The binder covered a surface made up of a short strand, a neighbouring loop and helical segments on its target, a PqqD family protein of the HPr-rel-A system from Neptunomonas qingdaonensis. No binding measurements were used, and every structure and outcome here was predicted.

Target sequence: MCLINMVDDSSSVFYSSVINMSTALVSIFDDMAVVHEPECDKVRVLSKSVVTVLDYLNRGNKAEDQMLELIGKYCLSLSVHEKNQDESKAYLQHLIEQGIIKKLHDSL

Starting nanobody (VHH) sequence: QVQLQESGGGLVQPGGSLRLSCAASGDLSSLIEMGWYRQSPGKQRELVATIYGSGIPAHVYSVKGRFTISRENAKNAWYLQMNSLKPEDTGVYYCHALFLSGGESWGQGTQVTVSS

A model of the two together, with the target as the first chain:
């Protein structure tokens, strides 16, 4: 199942990968990664750094501060934490809009 | 401080096989990606294959079907099985580790030569 419907809840916000990295097939072509999800027959072309982030999310959902730090380090090569969080937030929103990362509300 | 040591390189005829080994020592608790790069004569170092933290391998197109990356967590080791070797596979092969901090570790390299 490639899609998970989540009920909007006001408690806590976490982030997860839309791609099930445990079953994904990944091939590298130049500096890009071709990610195939066989269960839903989707293919995406992503940068290698995004795949690294998605794989880390596969180990457990992450809070926003963890996501911003990860994106800053691996996707944006940022060195200054607070000034650069606006770029990391914009990039995180971009990944959400691309349907690659999803926002979760706290649920049992 | 993490240290990486390659072994298994050598001279082999076209069509032959080699198995590269990488032994890692030190604190690996923040390891997020591990793999192999190679540098052919006159070219830049390039990715050959990697394993993500979830255990998923990725290979570059030119070696897909011929090379297989694997890891043995109990020994803190990962391997590159290279089959159907071609002269263009000649180069120095480097073991590589990427950490959550953004830090990287590299081995010193092992020579692979594919020649008649």
């Amino acid at each position: 199942m490639c899609l998970i419907n989540m009920v909007d809840d006001s408690s806590s916000v976490f982030y997860s990968s839309v791609i099930n990295m445990s079953t994904a097939l990944v091939s590298i072509f130049d500096d890009m990664a071709v990610v195939h999800e066989p269960e839903c027959d989707k293919v995406r072309v992503l940068s290698k750094s995004v795949v690294t982030v998605l794989d880390y999310l596969n180990r457990g959902n992450k809070a926003e501060d963890q996501m911003l730090e990860l994106i800053g380090k691996y996707c944006l090569s940022l060195s200054v934490h607070e000034k650069n969080q606006d770029e990391s937030k914009a990039y995180l929103q971009h990944l959400i809009e691309q349907g690659i990362i999803k926002k979760l509300h706290d649920s049992l | 401080q993490v240290q990486l040591q390659e072994s298994g390189g050598g001279l082999v005829q076209p069509g032959g096989s080699l198995r590269l080994s990488c032994a890692a020592s030190g604190d690996l608790s923040s390891l997020i990606e591990m793999g192999w790069y190679r540098q052919s004569p006159g070219k830049q170092r390039e990715l050959v294959a990697t394993i993500y933290g979830s255990g998923i391998p990725a290979h570059v197109y030119s070696v897909k079907g011929r090379f297989t990356i694997s890891r043995e967590n109990a020994k803190n080791a990962w391997y590159l099985q290279m089959n159907s070797l071609k002269p263009e596979d000649t180069g120095v092969y480097y073991c590589h580790a990427l950490f959550l901090s953004g830090g990287e570790s590299w081995g010193q390299g092992t020579q692979v030569t594919v020649s008649s």

Residues were numbered sequentially along each chain, without an antibody scheme. At the start, the binder's CDR2 and adjoining framework lay along target strand V26 to F29, and CDR2 also hydrogen-bonded to target D55. CDR1 met target T52, Y56, R59 and Y74, while CDR3 gathered around Y74. Each mutation was made on the working design, meaning the best one so far.

With L100F in CDR3, predicted binding stayed about where it was. Leucine had packed against target Y56 and made a backbone hydrogen bond to Y74. Phenylalanine kept the Y56 contact and reached target E69 and L70 but lost that bond, apparently an even trade. Leucine was retained.

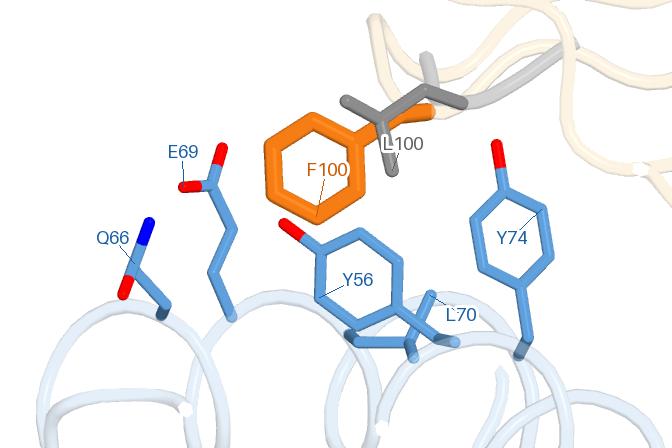
L100F is shown near target Y56, E69, L70 and Y74, with the old side chain gray, the new one orange and target residues blue. Only one of the repeated predictions is pictured each time, with dashes for its possible hydrogen bonds; some don't hold up in repeat predictions, and the text doesn't count them.

Relative to the working design, I32G in CDR1 was predicted to bind far worse. Isoleucine had rested against target Y56 and Y74 while its backbone bonded to R59, and the glycine variant could not be placed reliably. Removing the side chain may have both emptied a hydrophobic contact and loosened the loop.

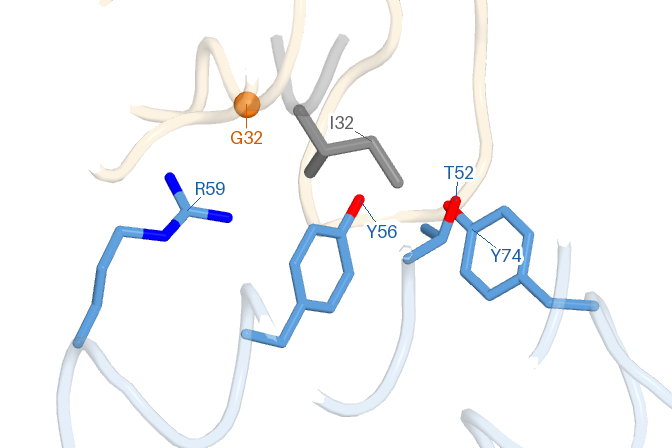
I32G is shown with target T52, Y56, R59 and Y74.

The Y52A, S54E and L100F variant showed much poorer computed binding and gave no dependable complex. In CDR2, Y52 had covered target V51, T52 and D55, and S54 had hydrogen-bonded to D55. Because L100F alone had been neutral, suspicion fell on the lost ring and on a carboxylate placed beside an aspartate, though the two could not be separated.

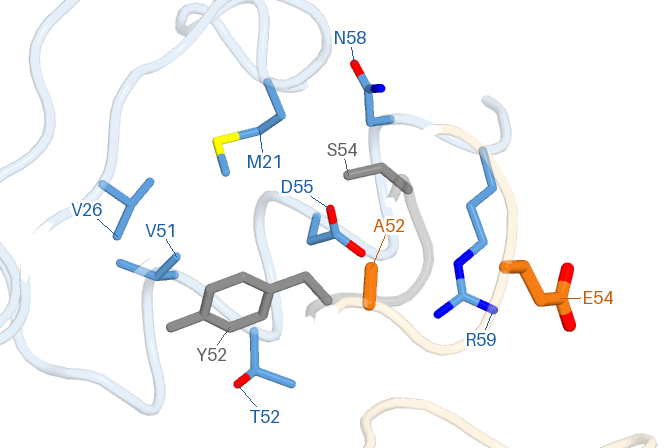
Y52A and S54E are laid onto the earlier design's pose near target V51, T52, D55 and N58.

The form carrying E33Y, Y52Q and L98V performed far worse than the working design in the predictions. One contact in each CDR was affected: the E33 hydrogen bond to target T52, the Y52 packing against the target helix, and the L98 packing against target Y74. No clear binding mode emerged, and no single mutation could be blamed.

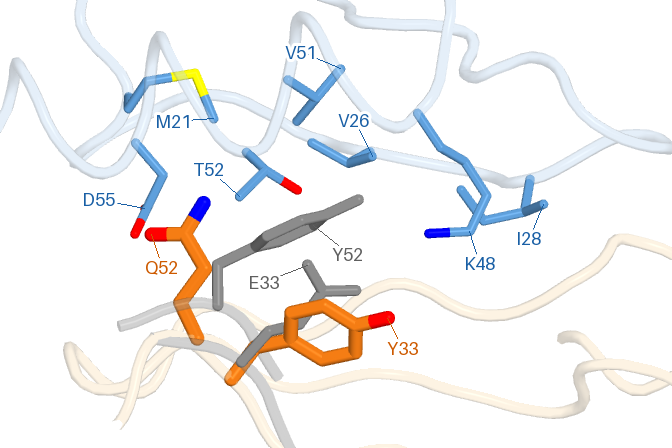
Y52Q and E33Y are superimposed on the earlier pose beside target K48, V51, T52 and D55.

For L100G, S101R and G102P together, predicted affinity fell sharply. In CDR3, L100 and G102 had made backbone hydrogen bonds to target Y74, while S101 had only grazed target K73 and Y74. The variant's placement was uncertain, but glycine and proline could have reshaped the loop, and arginine could have been repelled by the lysine.

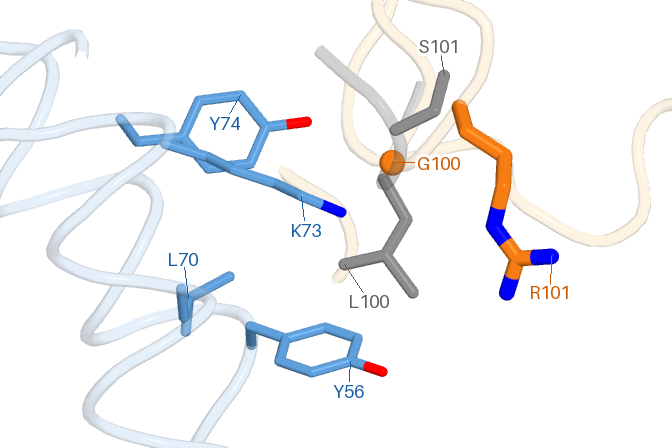
L100G and S101R are laid onto the earlier pose near target Y56, K73 and Y74.

When it came to L100D, predicted binding improved, and this became the working design. Position 100 stopped packing against target Y56, and its backbone hydrogen bond moved from target Y74 to K73, whose positive charge may have suited aspartate. Elsewhere, binder S54 gained a hydrogen bond to target N58, and binder H59 paired its backbone with target V26. Binder E33, I56 and L98 lost their contacts with target S22 (I56), T52 (E33) and Y74 (L98), suggesting that the whole interface had shifted.

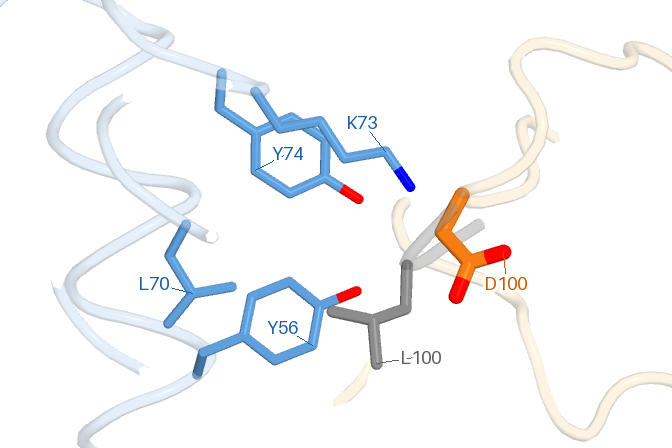
L100D is shown with target Y56, L70, K73 and Y74.

Compared with this new working design, S54P was expected to bind far worse. The CDR2 serine had hydrogen-bonded to target D55 and N58 and leaned against R59. Proline has neither a hydroxyl nor a backbone NH to donate, which may explain why no convincing complex formed.

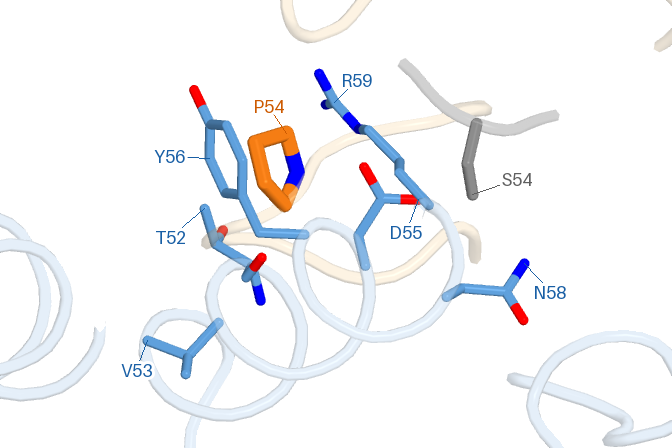
S54P is superimposed on the earlier pose near target D55, N58 and R59.

The G53K variant showed much poorer modelled binding, with no settled position on the target. The backbone of this CDR2 glycine had bonded to target D55. Although lysine offered a complementary charge, the turn probably lacked room for it or needed a conformation that glycine adopts more easily.

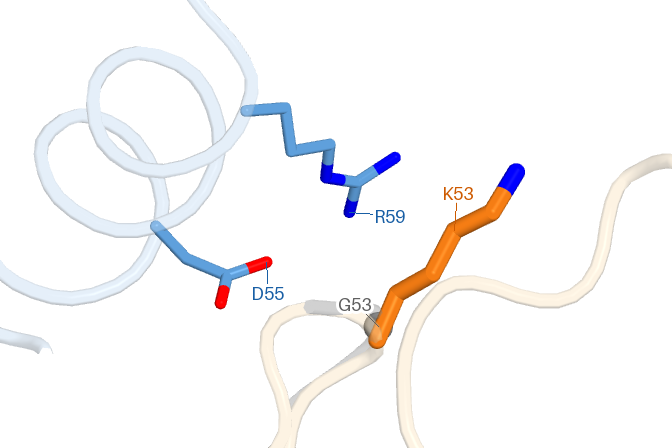
G53K is laid onto the earlier pose beside target D55 and R59.

The A58F form was predicted to perform far worse than the working design. The small CDR2 alanine had fitted against target V26 and I28, beside the backbone pairing between the chains. The variant could not be docked with confidence, plausibly because a phenyl ring would force the strands apart.

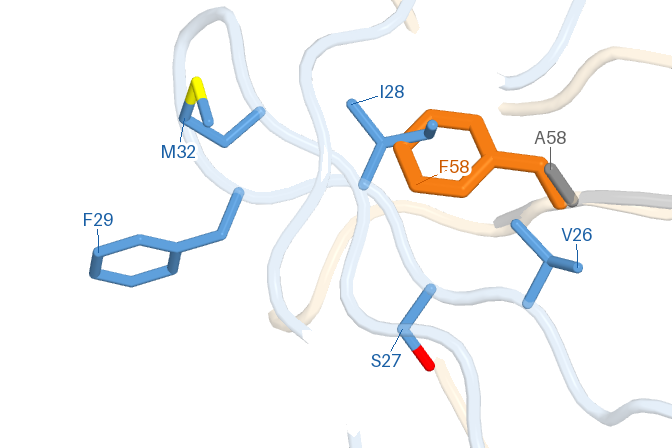
A58F is superimposed on the earlier pose near target V26, S27, I28 and F29.

For I32V, computed affinity improved, and the mutation was carried forward. Isoleucine had by now packed only against target Y74, whereas valine lightly brushed target T52, D55, Y56, R59 and Y74. These contacts did not explain the gain. Taken with the glycine result, it suggested that CDR1 preferred a compact, branched side chain here.

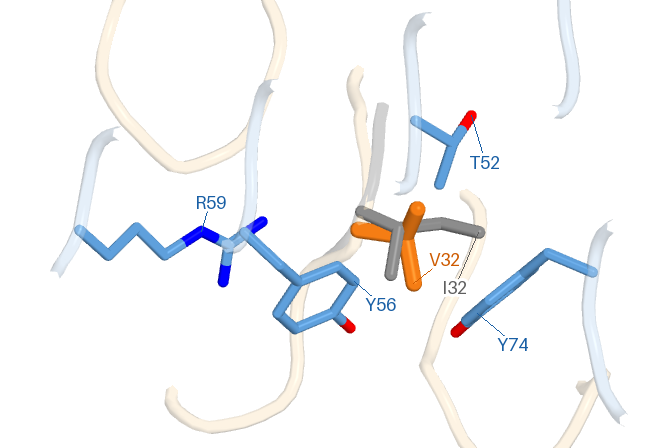
I32V is shown with target T52, Y56, R59 and Y74.

With L98S in CDR3, predicted binding got better, and serine joined the working design. Neither residue made a persistent contact with the target, so the interface offered no direct explanation.

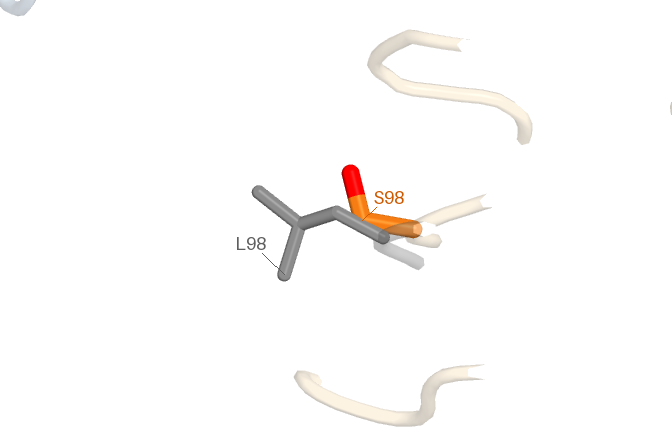
L98S is shown with no target residue close enough to be drawn.

Relative to the working design, Y52Q alone was predicted to bind far worse. Tyrosine had packed against target V51 and D55, and glutamine yielded no trustworthy complex. In line with both earlier combinations that replaced Y52, the broad aromatic ring seemed to supply packing that smaller or more flexible side chains could not.

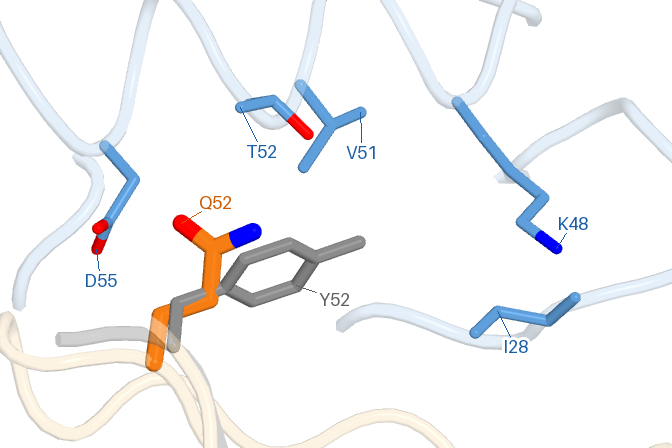
Y52Q is laid onto the earlier pose near target V51, T52 and D55.

The G55R variant showed much poorer predicted binding. This CDR2 glycine had made only glancing contact with target D55, and the arginine variant had no well-defined placement. As at binder position 53, crowding or backbone strain may have outweighed any attraction to the aspartate.

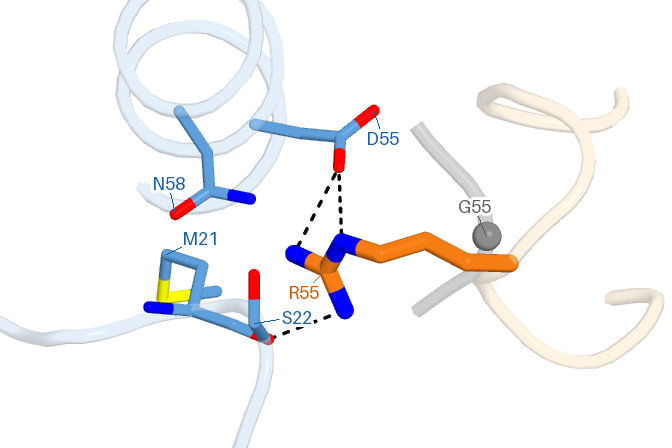
G55R is shown with target M21, S22, D55 and N58.

The CDR1 form combining S30N, L31I and E33D performed better in the predictions, and all three mutations were kept. Position 30 had no lasting target contact before or after, position 31 preserved its backbone hydrogen bond to target R59, and position 33 lost a faint contact with target T52. The contacts left the gain unexplained, and none of the three could be credited alone.

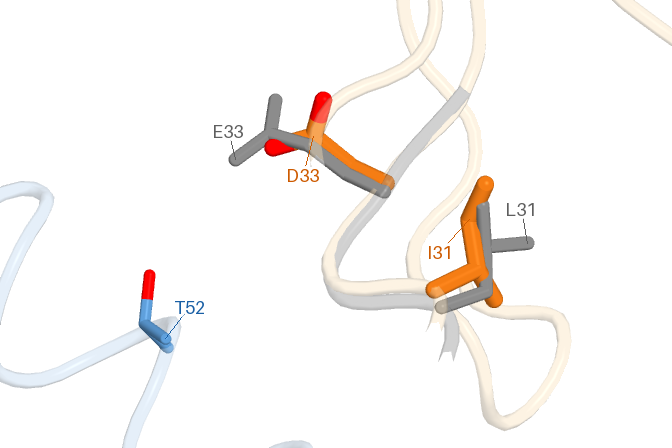
L31I and E33D are shown with target T52.

For S54L, A58G and H59R in CDR2, predicted affinity was greatly diminished, and no reliable complex remained. Leucine removed the hydroxyl that had bonded to target D55 and N58, and glycine removed the methyl that had met target V26 and I28. Binder H59 had paired with those same strand residues through its backbone. Any of the changes could have contributed.

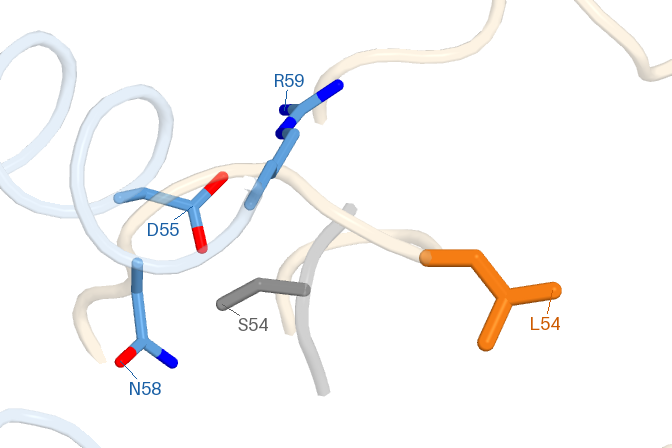
S54L is superimposed on the earlier pose beside target D55, N58 and R59.

When it came to the reversion D100L, modelled binding became far worse. Leucine kept the backbone hydrogen bond to target K73 and even added packing against target Y74. Extra hydrophobic contact was therefore no substitute for aspartate, consistent with a benefit from negative charge near the lysine.

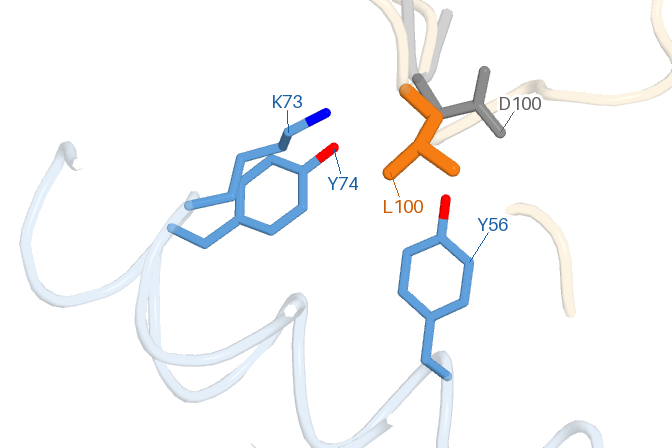
D100L is shown with target Y56, K73 and Y74.

Compared with the working design, the reversion S98L was expected to bind about equally well, and serine stayed. Again neither residue held a contact with the target. The earlier advantage of serine thus appeared either fragile or dependent on the surrounding sequence.

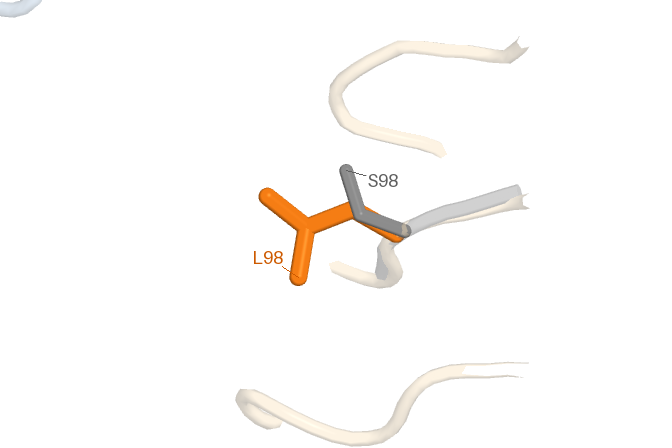
S98L is shown with no target residue near enough to appear.

The best design overall carried S30N, L31I, I32V, E33D, L98S and L100D. It was predicted to bind far better than the starting nanobody, and its interface was modelled with confidence.

Final sequence: QVQLQESGGGLVQPGGSLRLSCAASGDLSNIVDMGWYRQSPGKQRELVATIYGSGIPAHVYSVKGRFTISRENAKNAWYLQMNSLKPEDTGVYYCHASFDSGGESWGQGTQVTVSS

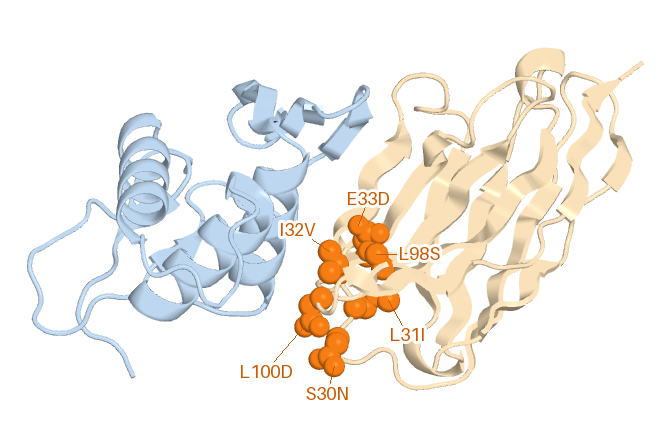
The whole final complex is shown with the target pale blue, the binder pale orange and the side chains that differ from the start as orange spheres.

Overall, the predictions favored a binder anchored by CDR2 and its adjoining framework. On the helical surface, this meant an aromatic Y52 against target V51 and D55, glycines at binder positions 53 and 55, and a small hydrogen-bonding S54 facing target D55 and N58. Along the strand, it meant a small A58, backbone pairing through H59 and Y61, and hydrophobic L47 and V60 against target I28, although the framework residues were never varied. At the edges, the predictions preferred a compact, branched V32, with the CDR1 backbone bonded to target R59, and an acidic D100 near target K73. They disfavored bulky replacements at binder positions 53, 55 and 58, even positive ones near target D55, as well as proline at 54, glycine at 32 and loss of the ring at 52.